Side-chain changes in a minibinder for a sigma factor

A surface that mixes oily side chains with charged ones poses a chemical problem: a binder must cover the former while leaving the latter with partners or access to water. The surface here belongs to a Sigma-70 family RNA polymerase sigma factor from Pirellulales, and the binder is a 66-residue design with two helices.

Target sequence: MTNSSFDDQAEFVRLLSRHSSQIYGFILMLSVTHADADDIFQDTSVVLWKKFHTYERGTSFRAWACKIAYYEVLELRRNSSRMTYLSDTALTALATDALVLLQQEDERKESLADCLGKLAAHDRQLIEEKYFVHLSTEEIAKRSSKSIYAVYRALSRVHGLLLQCMRRSLDTSEGAVST

Starting binder: MSLRSLRRLLRYYVKLYRSYRKFLRQTFKKLQNKDSNYSYEKLYYEIVFDEASEKISELKKELKKQ

In silico complex, binder last:
Amino acid sequence: MTNSSFDDQAEFVRLLSRHSSQIYGFILMLSVTHADADDIFQDTSVVLWKKFHTYERGTSFRAWACKIAYYEVLELRRNSSRMTYLSDTALTALATDALVLLQQEDERKESLADCLGKLAAHDRQLIEEKYFVHLSTEEIAKRSSKSIYAVYRALSRVHGLLLQCMRRSLDTSEGAVST
Amino acid sequence: MSLRSLRRLLRYYVKLYRSYRKFLRQTFKKLQNKDSNYSYEKLYYEIVFDEASEKISELKKELKKQ
């Protein structure tokens, strides 16, 4: 029992509010209806508060919360046949992939900033023009003396470079093999 | 992996893509024209869309082999 539970409540509410749309979106992808997703989100929110002391600071709140939401979806499936449109195999694969991405989202966003710094100058300038100056692809094409199609191809290539760079930064081997 | 399991994985990634796209549209509509953190978020989630599209393409190719 602690007198700091009010501060924990305030932090919990801030974290839940910040991430609620993504948590709900995860639940909705696993659910049949919005009504089921609403019920699961409400149940999940109660469980999240009860377990908030187990949340490890510095890890992704969203991934931790979606893991708990996954178990709430499983519980509803055991109690209702209307939640069976996904096989158990498909549900497990979906949840596993989504949870990994969500667990790493904050690290991936930080990695994006680092990866932008590693781009060649002309590729970084393209990203700056498109996303930070908000130029249209027509305006970018005019400034670079390229066709609009060449600009689309360059954007797609630079997106691929950034994605590959972000993946390398976050790749981990499975746990150590005992030998 | 069975053909049935592959088709279910494809449907998942299509749903994931659509869910994030809907979320981003609502968020960016609210934050439009306002700040550089918005620009980073937009770039990040457009890369995430490219990632989901890549996975969808891989799953479709795997289905054709089976």
């Amino acid at each position: 029992m602690t007198n700091s539970s009010f501060d924990d409540q305030a932090e919990f509410v801030r974290l839940l509010s910040r991430h609620s749309s993504q948590i709900y979106g995860f639940i909705l992808m696993l659910s049949v209806t919005h009504a089921d997703a609403d019920d699961i989100f409400q149940d999940t929110s109660v469980v999240l508060w009860k377990k908030f002391h187990t949340y490890e600071r510095g890890t992704s709140f969203r991934a931790w919360a979606c893991k708990i939401a996954y178990y709430e979806v499983l519980e509803l499936r055991r109690n209702s046949s209307r939640m069976t449109y996904l096989s158990d195999t498909a549900l497990t694969a979906l949840a596993t992939d989504a949870l990994v991405l969500l667990q790493q989202e904050d690290e991936r966003k930080e990695s994006l900033a680092d990866c932008l710094g590693k781009l060649a100058a002309h590729d970084r300038q393209l990203i700056e023009e498109k996303y930070f100056v908000h130029l249209s692809t027509e305006e970018i094409a005019k400034r670079s003396s390229k066709s609009i199609y060449a600009v689309y191809r360059a954007l797609s290539r630079v997106h691929g470079l950034l994605l590959q760079c972000m993946r390398r930064s976050l790749d981990t081997s499975e746990g150590a093999v005992s030998t | 992996m069975s053909l049935r399991s592959l088709r279910r994985l494809l449907r998942y990634y299509v749903k994931l893509y659509r869910s994030y796209r809907k979320f981003l549209r609502q968020t960016f509509k609210k934050l439009q024209n306002k700040d550089s953190n918005y620009s980073y978020e937009k770039l990040y989630y457009e890369i995430v869309f490219d990632e989901a599209s890549e996975k969808i393409s891989e799953l479709k190719k795997e289905l054709k082999k089976q």

Every structure, and every verdict on whether binding strengthens, weakens or holds, comes from computation rather than measurement. Each mutant is made from, and compared with, the best design so far. All changes are in the binder.

1. E41V and Y45L alter helix 2, where E41 forms a salt bridge with target K109 and Y45 hydrogen-bonds to target E105. The mutant underperforms in silico and is dropped. It cannot be placed reliably on the target, but neither hydrocarbon side chain could make the original polar interaction, a plausible cause.

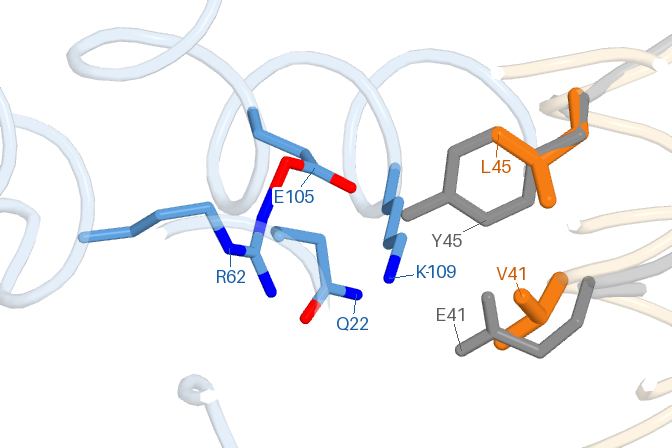
Y45L and E41V laid onto the earlier pose near target Q22, R62, E105 and K109, with old side chains gray, new ones orange and target residues blue. The close-ups each come from a single predicted structure, whose polar contacts are dashed; the discussion ignores those that don't recur across predictions.

2. L43T and E54R also fall in helix 2. L43 nestles among target L112, L116, I127 and Y131, and E54 pairs with target R167. The calculation disfavors the combination and leaves its binding geometry uncertain. Threonine is small and polar for such an oily pocket, and arginine could repel R167; either might be responsible.

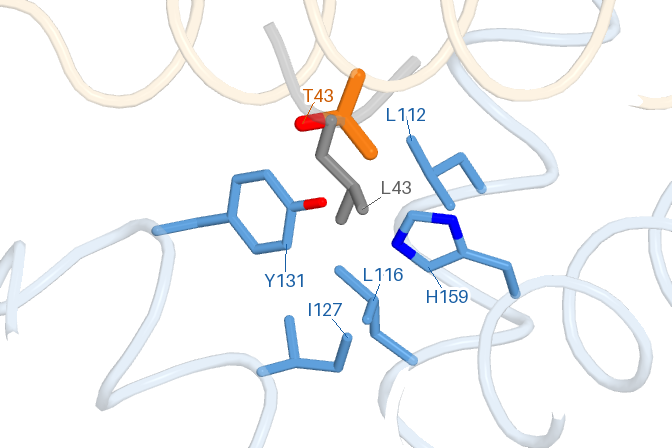
L43T laid onto the earlier pose among target L112, L116, I127, Y131 and H159.

3. L9Y changes a helix 1 residue with no persistent target contact. E51Y replaces a helix 2 glutamate that bridges target R108 and R167 and lies against target L163. This mutant comes out behind in the prediction, without a dependable model of the complex. Removing an acid from between arginines may be costly, though L9Y could contribute.

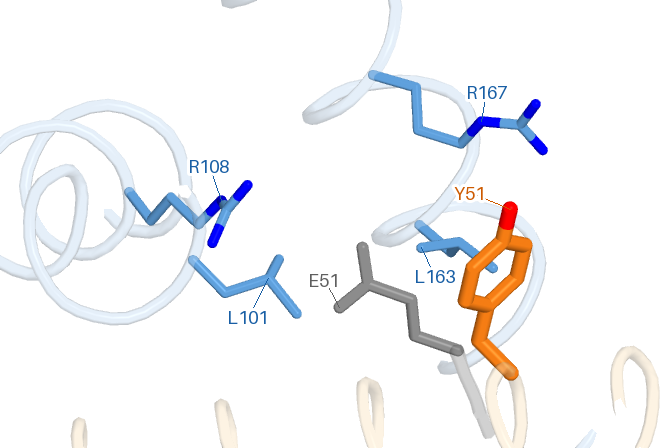
E51Y with target L101, R108, L163 and R167.

4. S5A and Y12F lie in helix 1, where S5 has no regular partner and Y12 only grazes target A98. Predicted binding is essentially unchanged, so the starting design stays. A5 remains unengaged, while F12 settles against target M29, L94, A98 and L101, and binder K15 reaches M29. These added contacts bring no evident gain.

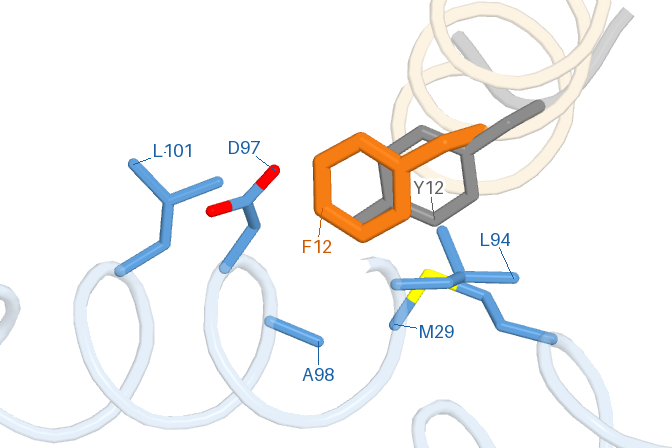
Y12F with target M29, L94, D97, A98 and L101.

5. Y12F is now paired with K22W, at a helix 1 lysine that makes no lasting target contact. The calculation strongly favors this mutant, which becomes the best design so far. The binder shifts: W22 lies against target S21, Y24, L28 and H34, and F12 against target M29, L94, D97, A98 and L101. Binder R8 gains target A93 and a salt bridge to D97, while binder R11 reaches target L86. Since Y12F made little difference in mutant 4, the broad tryptophan ring probably drives the gain, perhaps in cooperation with F12.

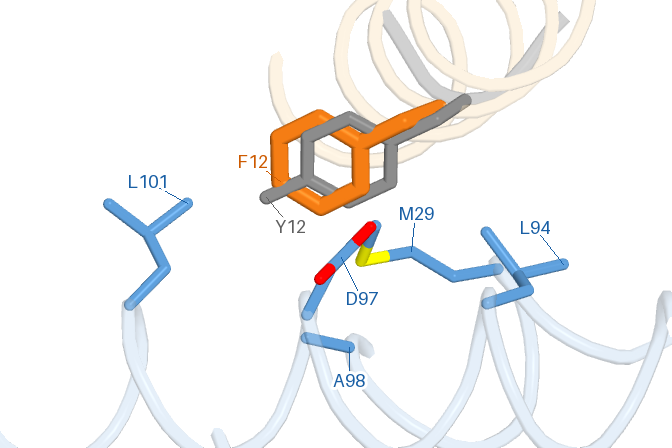
Y12F, with the old binder laid onto the new pose, near target M29, L94, D97, A98 and L101.

6. R8H replaces the arginine touching target A93 and D97, and L43I puts a differently branched side chain into the pocket of target L112, L116, I127 and Y131. The prediction is about level, and the pair is not kept. H8 retains A93 and hydrogen-bonds to D97. I43 trades L116 and I127 for target F132, while binder S39 and Y40 lose some contacts. The changes could be individually neutral or offsetting.

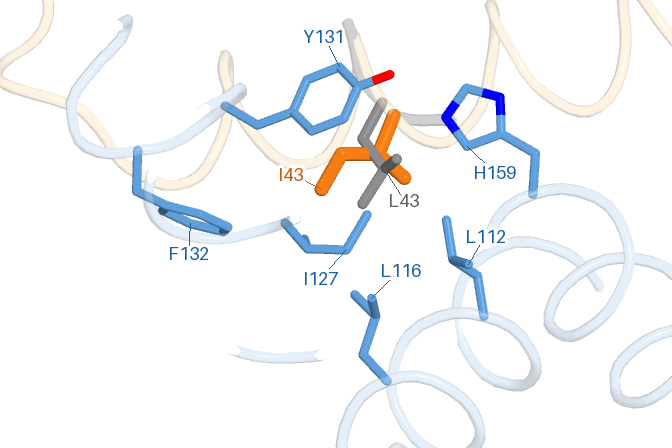
L43I with target L112, L116, I127, Y131, F132 and H159.

7. R8H returns with K15A. In helix 1, K15 rests on target M29 and L94 and hydrogen-bonds to the backbone of target S31. The mutant outperforms the best design so far in silico, and both changes carry forward. H8 again swaps the D97 salt bridge for a hydrogen bond, and A15 keeps only the M29 and L94 contacts. A compact, helix-friendly alanine may suit this oily spot better than lysine, though its effect is not isolated. The gain comes despite binder K55 approaching the like-charged target R167.

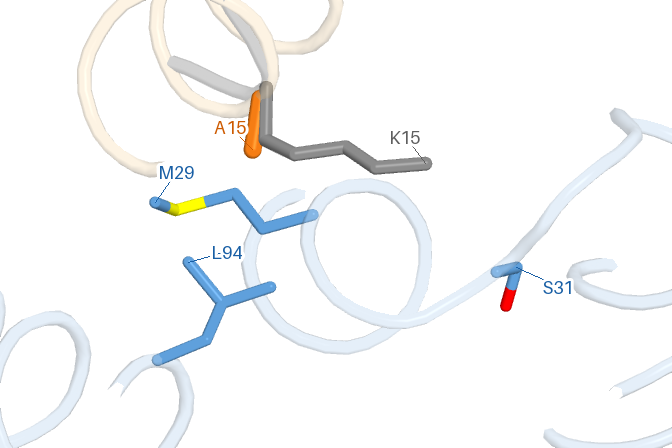
K15A with target M29, S31 and L94.

8. I47F and E51P affect successive turns of helix 2. I47 touches target H159, L162 and L163, while E51 bridges target R108 and R167. The pair is expected to hurt binding severely, and no trustworthy arrangement emerges. Proline removes the charge and tends to break helices, and phenylalanine may overcrowd the space that isoleucine fills.

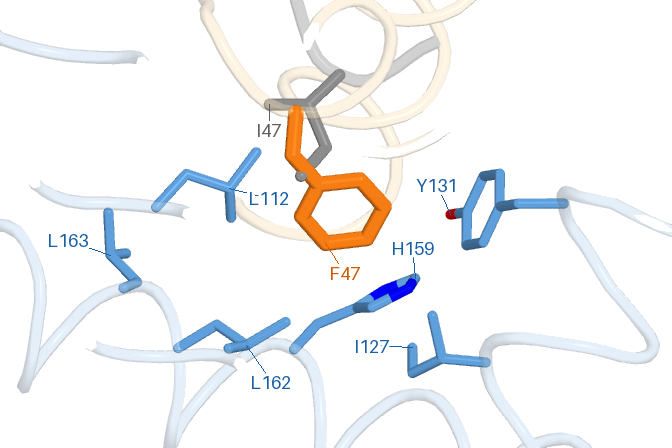
I47F with target L112, I127, Y131, H159, L162 and L163.

9. F12I removes the ring lying against target M29, L94 and D97, and E51K reverses the charge facing target R108 and R167. The mutant falls far behind in the prediction. The binder moves, I12 touches only target A90, and binder H8 loses its bond to D97. K51 keeps target L163 but brings positive charge close to R167. Poorer packing and repulsion are both likely contributors.

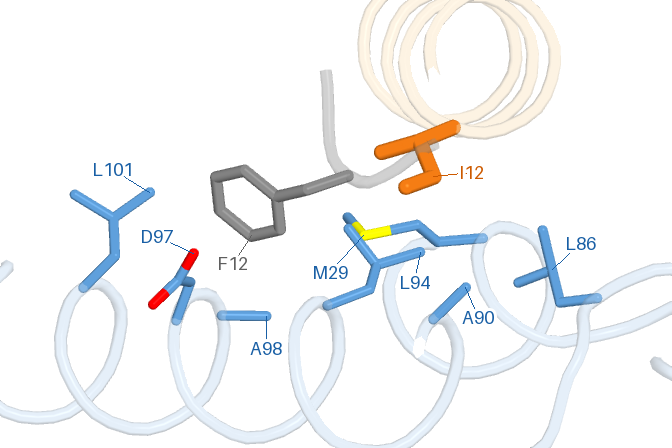
F12I with target M29, L86, A90, L94, D97, A98 and L101.

10. Y40W and Y44R replace tyrosines in helix 2. Y40 covers target L112, A113, L116 and F132 and hydrogen-bonds to the backbone of target K109 and A113. Y44 spans target E105, R108, K109, L112 and M166. The result is strongly disfavored by the calculation. W40 preserves the packing but not the hydrogen bonds, and R44 merely brushes E105, K109 and L112. Arginine probably replaces a flat ring poorly among positive neighbors, although the lost bonds may matter too.

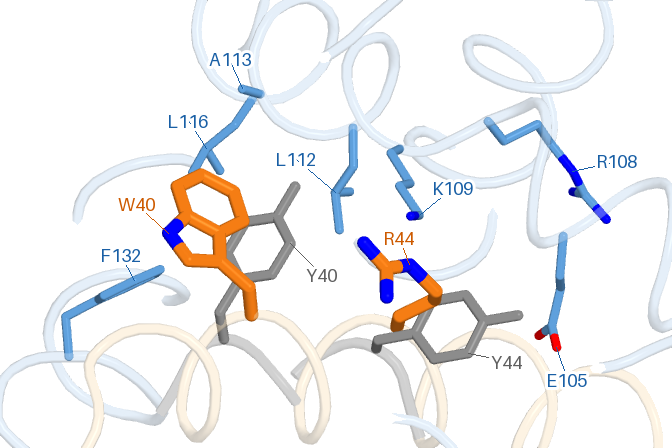
Y40W and Y44R with target E105, R108, K109, L112, A113, L116 and F132.

11. I47V shortens the side chain against target H159, L162 and L163, and E51H replaces the acid paired with target R108 and R167. In silico, the mutant underperforms. V47 loses L162, while H51 keeps L163 and hydrogen-bonds to R167 without forming salt bridges. Every mutant lacking E51 has fared worse, which suggests that its charge matters, although each carries a second change.

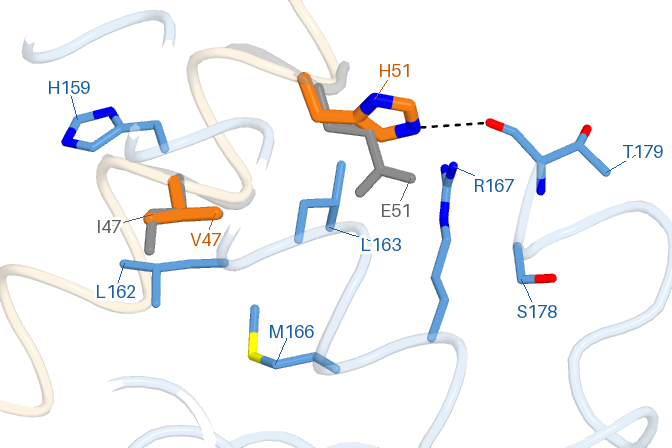
I47V and E51H with target H159, L162, L163, M166, R167, S178 and T179.

12. R18K changes a helix 1 arginine that hydrogen-bonds to the backbone of target L28, S31 and V32. K42Y changes a helix 2 lysine resting on target Y131. Together they are expected to help, and this becomes the best design so far. K18 bonds only to S31, and Y42 still meets Y131. A ring may cover that tyrosine better than a flexible lysine, but the contacts alone do not explain the gain.

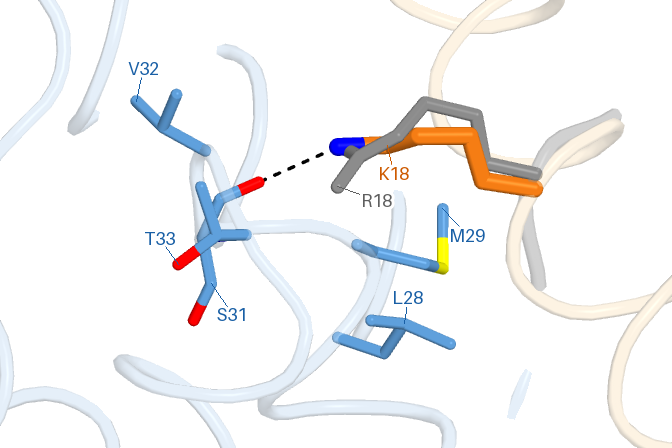
R18K with target L28, M29, S31, V32 and T33.

13. S19Y enlarges a helix 1 serine bonded to the backbone of target G25, and L43I again alters the leucine in the target L116 and I127 pocket. The prediction puts this mutant behind. Y19 touches target G25, M29, L102 and E105, hydrogen-bonding to E105 instead of G25. I43 again loses L116 and I127, binder F23 leaves G25, and binder D50 loses its bond to target H159. Because L43I appeared in a level mutant, the bulky tyrosine is a reasonable but unproven suspect.

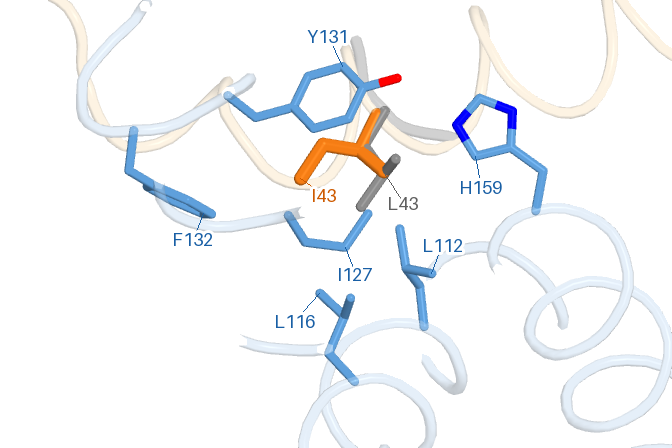
L43I with target L112, L116, I127, Y131, F132 and H159.

14. R11I replaces the helix 1 arginine touching target L86, and E46N replaces a helix 2 glutamate that lies against and hydrogen-bonds to target Y131. The calculation finds little difference, and neither change is kept. Both new residues stay in touch with their partners, though N46 lacks the hydrogen bond. These positions seem tolerant, unless their effects cancel.

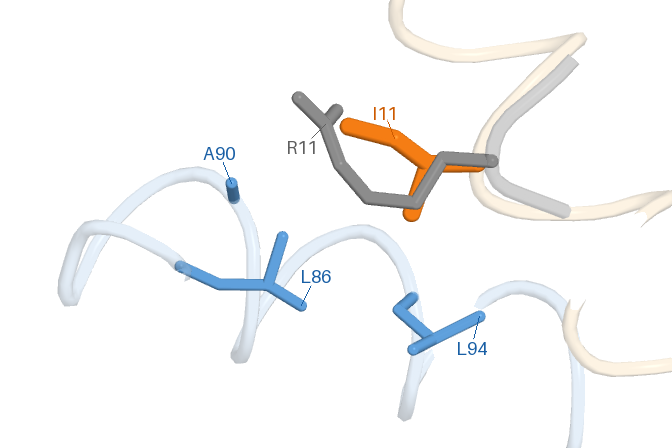
R11I with target L86, A90 and L94.

15. Y42I and Y44N remove the helix 2 rings that meet, respectively, target Y131 and target R108, K109, L112 and M166. The pair is expected to hurt. I42 still reaches Y131, but N44 gives up its packing for a hydrogen bond to target E105. Binder Y45 loses its bonds to E105 and K109, and binder E51 its bridge to R108. As in mutant 10, losing the Y44 ring plausibly loosens this region, though Y42I may share responsibility.

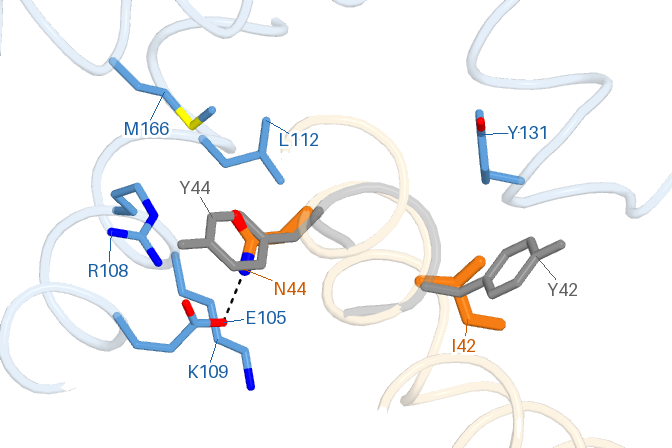
Y44N and Y42I with target E105, R108, K109, L112, Y131 and M166.

The best design overall is mutant 12, carrying R8H, Y12F, K15A, R18K, K22W and K42Y. It far outperforms the starting design in silico, and its interface is modelled with confidence.

Final binder: MSLRSLRHLLRFYVALYKSYRWFLRQTFKKLQNKDSNYSYEYLYYEIVFDEASEKISELKKELKKQ

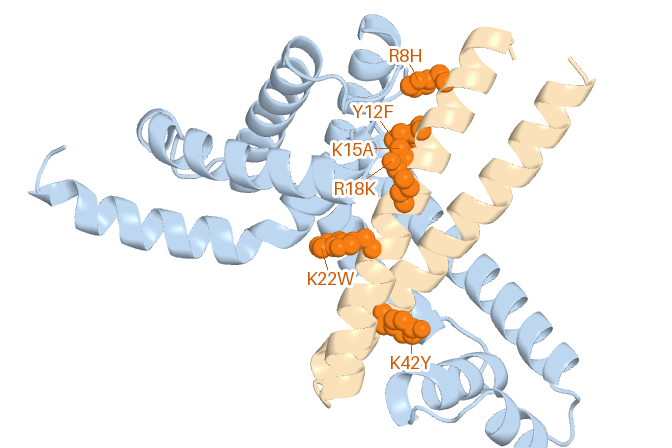
The whole final complex, with the target pale blue, the binder pale orange and side chains that differ from the start as orange spheres.

The predictions favor a binder that covers both of this target's hydrophobic regions. On helix 1, they favor tryptophan at 22 against target Y24, L28 and H34, together with phenylalanine at 12 and alanine at 15 over target M29 and L94. Histidine at 8 and lysine at 18 can supply hydrogen bonds, and a small serine at 19 suits the approach to target G25.

On helix 2, the favored core has tyrosines at 40 and 44, leucine at 43 and isoleucine at 47, covering target L112, L116, I127, L162 and M166, with tyrosine at 42 beside target Y131. Around it, E41, Y45 and especially E51 complement target K109, E105, R108 and R167. The calculations argue against positive charge facing R167 from positions 51 or 54, proline within this helix, and polar replacements at 43 or 44. Because changes were tested in pairs, these single-position preferences remain inferences.